The binder covers a surface made of helices, short strands and adjoining loops, where small alanine side chains lie among acidic residues. The target is a DNA-binding MarR family transcriptional regulator from Cellulomonas, and the binder is a nanobody. All structures and binding effects here are computed; none was measured.

Target sequence: MPTPSLASELRVAVGRASRRIRAERGEAGLPDNQFSVLLWIEKRGPLTPGQLAELERIQPPSMTRTVNCLAEDGLVSKAAHPTDGRAVVVSLTAAGKAEITETRRRRDTWLAVRLENLTADEQAHLAAATEILRRLADS

Starting nanobody: QLQLVESGGGLVQAGGSLRLSCTASGSTYGMGWFRQGPGKEREFVAYITIKGGRIYYADSVKGRFTISRDNAKNTLYLQMNSLKSEDTAVYYCAAHYAAGGLTEEVWGKGTRVTVSS

Predicted starting complex, target first:
Amino acid sequence: MPTPSLASELRVAVGRASRRIRAERGEAGLPDNQFSVLLWIEKRGPLTPGQLAELERIQPPSMTRTVNCLAEDGLVSKAAHPTDGRAVVVSLTAAGKAEITETRRRRDTWLAVRLENLTADEQAHLAAATEILRRLADS
Amino acid sequence: QLQLVESGGGLVQAGGSLRLSCTASGSTYGMGWFRQGPGKEREFVAYITIKGGRIYYADSVKGRFTISRDNAKNTLYLQMNSLKSEDTAVYYCAAHYAAGGLTEEVWGKGTRVTVSS
């Protein structure tokens, strides 16, 4: 039986770890697709629902419903578009920023507890791997 | 259009407690507290969403401050325990609410809290 390639094993391991980390949710318990909207706004600044729909690769009416749910949850705000009075721009509220921070904190805490169960050498290897993975993702 | 009225500020000794109140004139998506200390920028303290009752705190107050809301009275509370001199600030109530398909943000005039050593 052939030895699995590093590429194949890495893809599977990273995918499983990522999925498990994402299972840790913040105070609002947001579905991945709603949380992703908050992350886009954090990264890009205020966005229209149309721009968000393009980024998430979903239909505009579906994104409008997502934005409205997030607004009713108090996590985003809708303001008049500066140059198109019929359009809205979606921004994070203080609660939206706090939801992102809390989600990251819970995910980091989950991982930190598990890292403490590793040997010092294993932790050093993961630290080195983290830098390598960042370079691979940026290329 | 929405009005917010804060109360409960005052002078208190370090280690003491104080409770702030803020009453909204109508329904909101959420309400929270911000503060501005001498020579500092306004900073987030705590927030509670109305839907789901979700609560968020700044790290500097976590474990010492408790935010709560009486939904029937549209009133927000901030219980401040184990107060420190660095908690000295004007505390502002803020809210988000729906207006004409948009979300509006409104601020109260603030209530002063002074923590003496």

Numbering is sequential along each chain, with no antibody scheme. Residues belong to the binder unless identified as the target's.

At the start, F34, F44, Y47 and Y56 rest against the target helix containing A94, A95, A98 and E99. L102 and T103 lie along the target strand from S77 to A80, while K51 and R54 form salt bridges with target D73.

## Trial 1: H96E

H96E gives a poorer predicted binder than the starting design. Histidine rests against target T93, whereas glutamate only grazes target S77 and T93. Other contacts shift too, including loss of the salt bridge between K51 and target D73. The ring probably fills this spot better than a flexible acid does, and H96 stays.

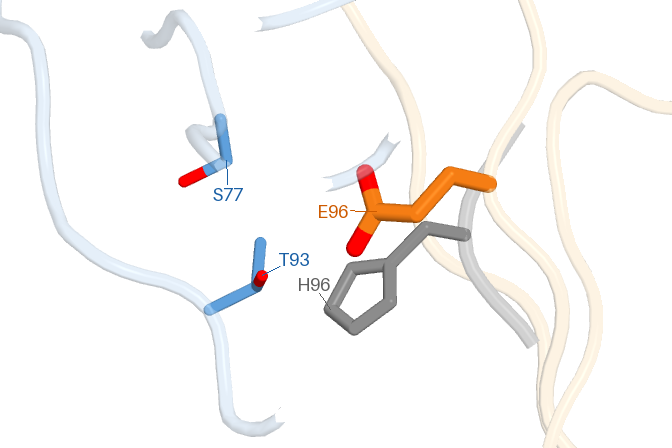
H96E beside target S77 and T93, with the old side chain in gray, the new one in orange and target residues in blue. The close-ups each come from a single predicted structure, whose polar contacts are dashed; the description keeps to bonds found in a majority of the models.

## Trial 2: Y56M and T103D

With Y56M and T103D, predicted affinity is much lower. In the starting design, Y56 contacts target E27, A95, A98 and E99 and hydrogen-bonds to that last glutamate, while T103 pairs backbone to backbone with target K78. The variant cannot be placed reliably on the target, so its contacts are unknown. Either change could be responsible, and both are dropped.

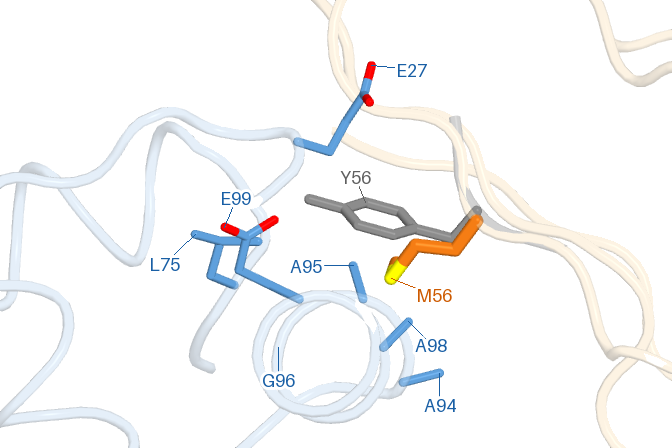
Y56M laid onto the earlier design's pose, near target E27, A95, A98 and E99.

## Trial 3: G52R

G52R is predicted to be helpful. Glycine makes no lasting contact, but arginine reaches target L30, forms a salt bridge with target D73 and hydrogen-bonds to the backbone of target A28. K51 and R54 give up their own bridges to that aspartate, and R54 gains hydrogen bonds to the target backbone at R25 and E27. A long, positive side chain seems well suited to linking the acid and the nearby loop. G52R is carried forward.

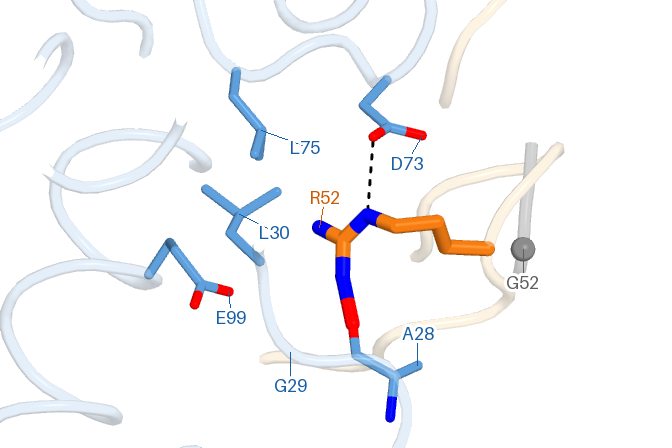
G52R with target A28, L30 and D73.

## Trial 4: Y29L and R54Y

Together, Y29L and R54Y make a better predicted binder than the best design so far. L29 keeps the tyrosine's contact with target E72 but loses target A71. R54 had backbone hydrogen bonds to the target loop and a salt bridge with target E99, but also sat near the positive target R106. Y54 instead lies against target E27 and A28, hydrogen-bonding to the latter's backbone. Ring packing and relief of repulsion may contribute, though the two changes cannot be separated. Both are kept.

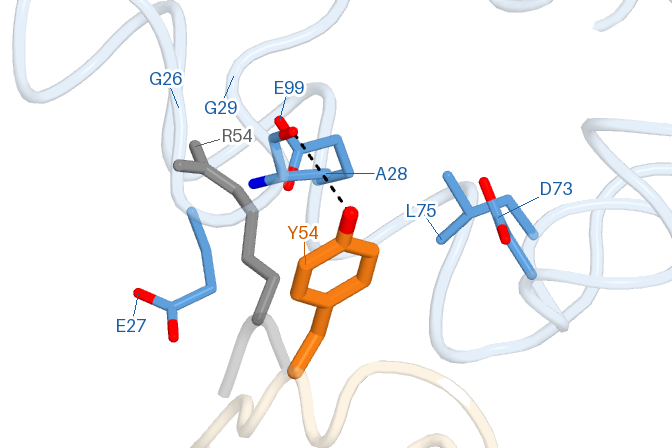
R54Y with target E27, A28, G29 and E99.

## Trial 5: Y47E, T49E and Y56W

The combination of Y47E, T49E and Y56W is predicted to be very harmful. Y47 sat against target A95, which E47 hardly reaches. E49 loses the threonine's contact with target G74 and brings a negative charge beside target D73. W56 retains the tyrosine's contacts and adds target L75, so the new acids are the likelier cause on this acidic surface. None of the changes is kept.

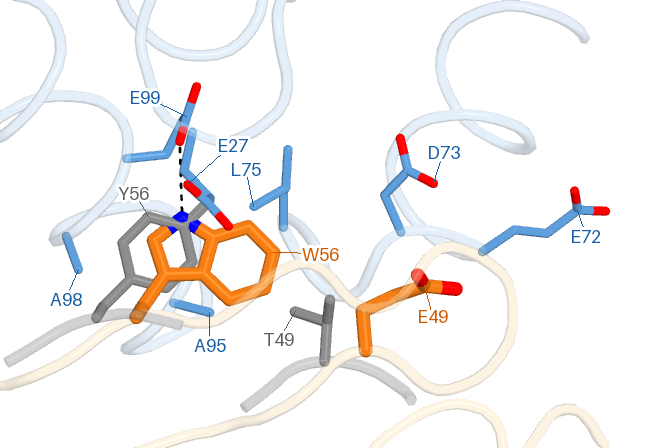
Y56W and T49E with target D73, L75, A95 and E99.

## Trial 6: Y54R, H96E and A99V

Predicted affinity is lower with Y54R, H96E and A99V. R54 trades the tyrosine's hydrogen bond to target A28 for a salt bridge with target D73. E96 still touches target T93, and position 99 has no stable contact as either alanine or valine. H96E was unfavorable alone and may be costly again. The trial 4 design remains the best so far.

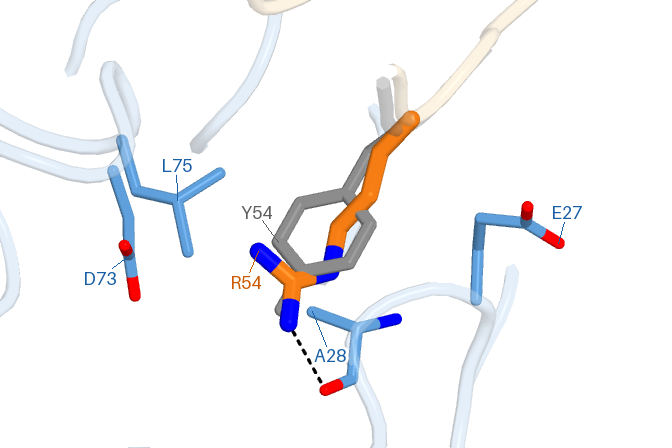
Y54R with target E27, A28 and D73.

## Trial 7: T49I and Y54F

T49I with Y54F yields a poorer predicted binder. I49 adds target A95 to the threonine's contacts. F54 stays against target E27 and A28 but, lacking a hydroxyl, loses the hydrogen bond. Elsewhere, L29 parts from target E72 and F44 from target A94. The bulkier isoleucine may nudge the binder out of position, but neither change is tested alone. Both are discarded.

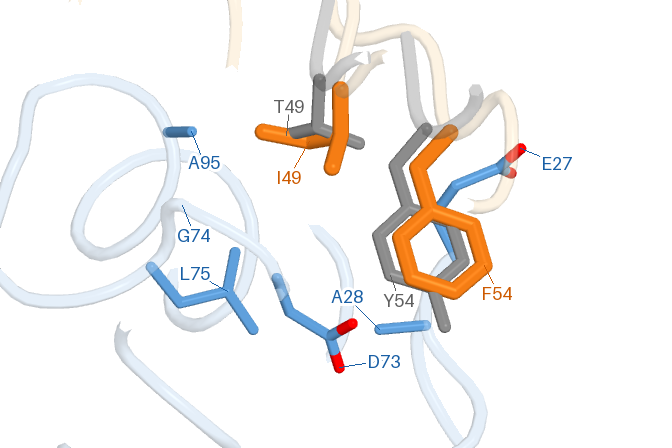
Y54F and T49I with target E27, A28, D73, G74 and A95.

## Trial 8: T49H

On its own, T49H makes predicted affinity much lower. Threonine fits against target D73 and G74; histidine loses the glycine contact and hydrogen-bonds to the backbone of target E72. The hydrogen bonds of R52 and Y54 rearrange, and L29 loses its contact. The likely lesson is that this site has little room for a ring, even one that brings a new hydrogen bond. T49 stays.

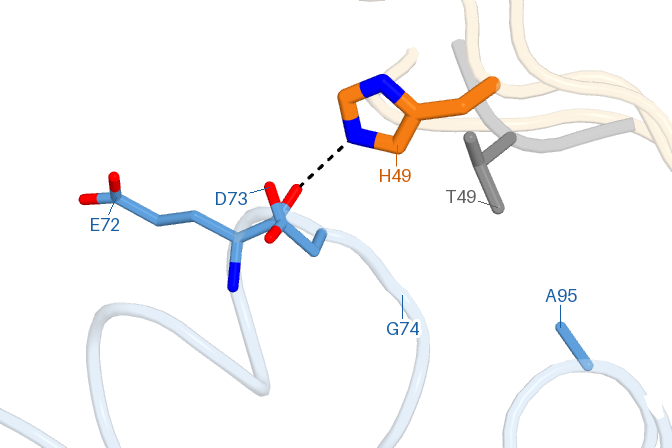
T49H with target E72, D73 and G74.

## Trial 9: A98S

A98S is predicted to be harmless, leaving binding about the same. Neither alanine nor serine engages the target consistently. The hydrogen bond from Y54 to target A28 disappears at no evident cost, which suggests that it is dispensable. The change is not adopted.

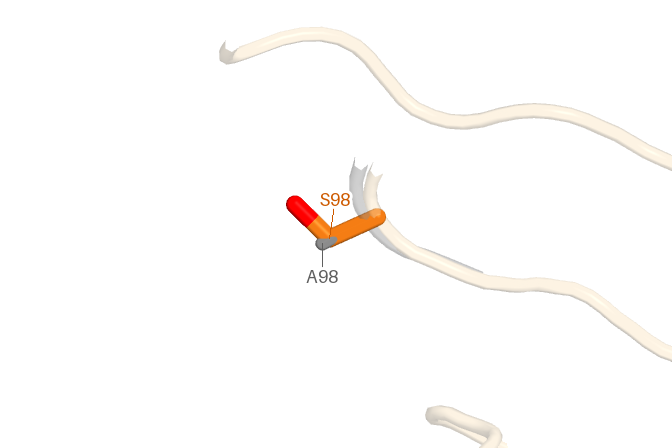
A98S, with no target residue close enough to draw.

## Trial 10: Y54R and H96R

Pairing Y54R with H96R produces a much poorer predicted binder. R54 gives up the tyrosine's contact with target E27 and gains a salt bridge with target D73, while R96 touches target T93 as histidine did. These contacts do not explain so large a drop. Y54 and H96 are retained.

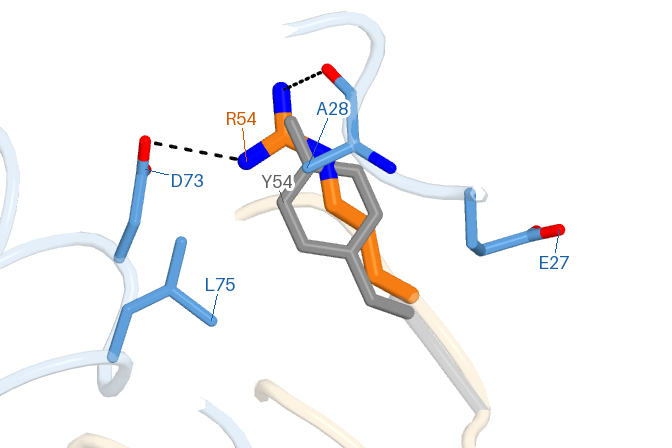
Y54R near target E27, A28, D73 and L75.

## Trial 11: Y47F, Y56S and H96L

Taken together, Y47F, Y56S and H96L are predicted to be very harmful. F47 and L96 preserve the contacts with target A95 and T93, respectively. S56, however, only brushes target A98, losing the tyrosine's broad packing and its hydrogen bond to target E99. That loss is the most plausible cause, though it is not isolated here. The set is dropped.

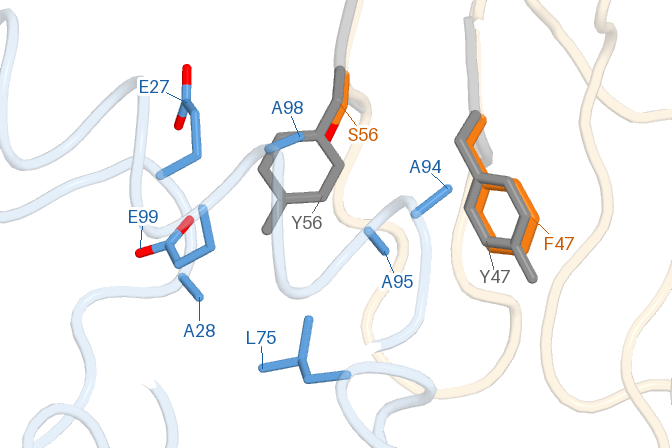
Y56S and Y47F with target E27, A95, A98 and E99.

## Trial 12: L29F, Y56H and L102I

With L29F, Y56H and L102I, predicted affinity is far lower than for the best design so far. F29 still meets target E72. The smaller ring of H56 misses target E27 and A95 and makes no hydrogen bond to target E99, and I102 no longer reaches target A80. Thinner packing on both helix and strand may account for the result, and the trial 4 design stands.

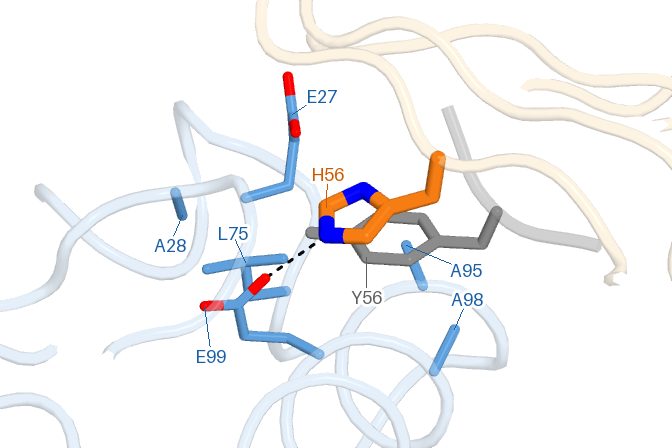
Y56H with target E27, A95, A98 and E99.

## Trial 13: A99V, L102Y and E105Q

A99V, L102Y and E105Q give a better predicted binder. Y102 covers target K78, A79 and A80 as leucine did and extends to target V88. H96 gains packing and a backbone hydrogen bond at target G74, while Y54 loses its bond to target A28. Positions 99 and 105 have no persistent contact before or after. The broad tyrosine ring on the strands is the most visible explanation, but the other changes could act indirectly. All three are carried forward.

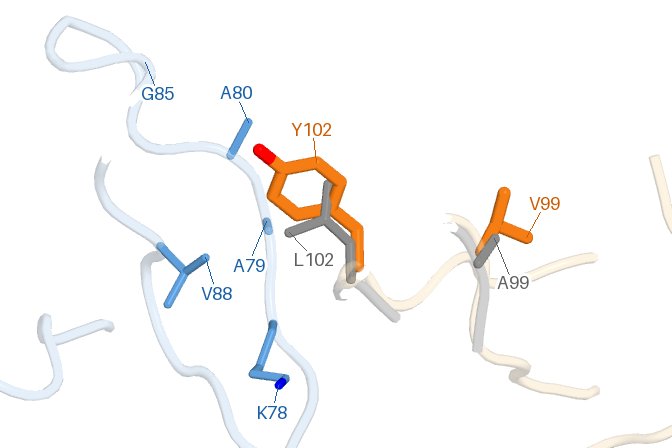
L102Y and A99V with target K78, A79, A80 and V88.

## Trial 14: T49V and Y102W

T49V plus Y102W is predicted to be very harmful relative to the trial 13 design. W102 touches the same target residues as tyrosine. V49 loses contact with target G74, and H96 loses its hydrogen bond there. Valine is close to threonine in size, so the missing hydroxyl may matter, although a poor fit of tryptophan cannot be excluded. Neither change is kept.

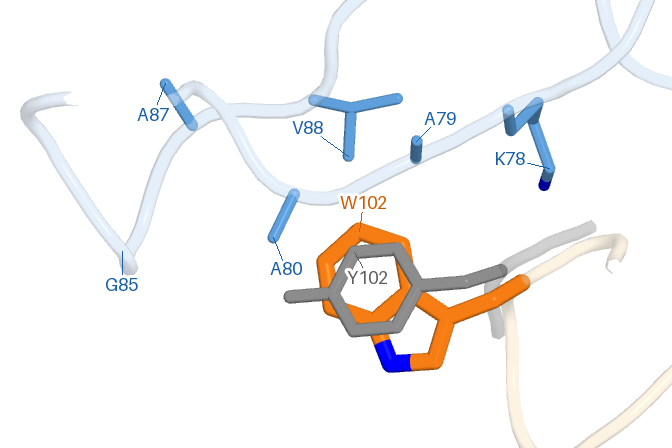
Y102W with target K78, A79, A80 and V88.

## Trial 15: Y56N

Y56N leaves predicted affinity much lower. Where tyrosine spans target E27, A95, A98 and E99, asparagine only skims target A98, E99 and E102, and the hydrogen bond is gone. Y47, T49 and H96 lose contacts too, suggesting that the ring helps seat the wider interface. Y56 stays.

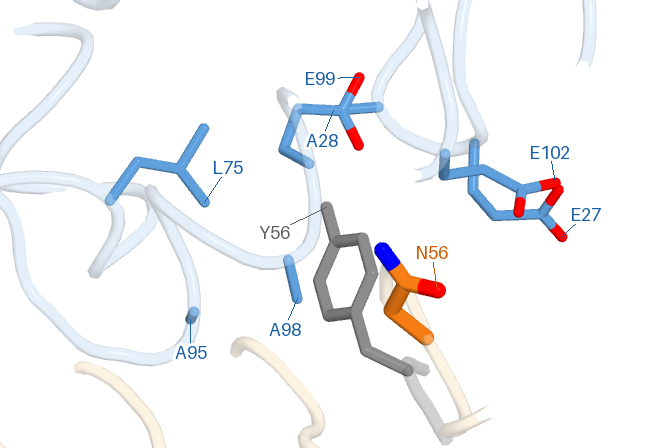
Y56N with target E27, A95, A98, E99 and E102.

## What this target wants

The best design overall comes from trial 13. It carries Y29L, G52R, R54Y, A99V, L102Y and E105Q, and is a far better predicted binder than the start, with a confidently modelled interface.

Final nanobody: QLQLVESGGGLVQAGGSLRLSCTASGSTLGMGWFRQGPGKEREFVAYITIKRGYIYYADSVKGRFTISRDNAKNTLYLQMNSLKSEDTAVYYCAAHYAVGGYTEQVWGKGTRVTVSS

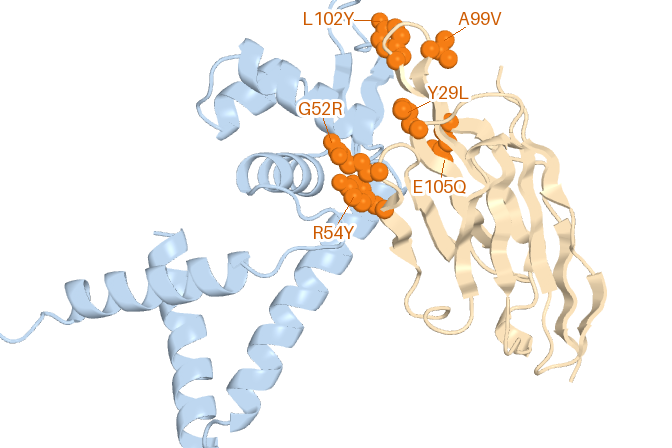
The final complex, with the target in pale blue, the binder in pale orange and side chains that differ from the start as orange spheres.

The predictions favor aromatic side chains laid over the target's alanine-rich patches. Y56 appears central, packing on the helix and hydrogen-bonding to target E99, with F34, F44 and Y47 alongside. Y54 covers the target loop at E27 and A28, and Y102 covers the strands beside the backbone pairing of T103, though neither tyrosine was tested alone.

Around target E72 to G74, the predictions favor positive charge and a close fit: arginine at 52 for target D73, with K51 beside it meeting target E72, a small polar threonine at 49, and histidine at 96 against target G74 and T93.

They argue against smaller or nonaromatic side chains at 56, bulk at 49 and acid at 96. On the weaker evidence of combined changes, acids at 47 and 49 and loss of the hydroxyl at 49 are also best avoided.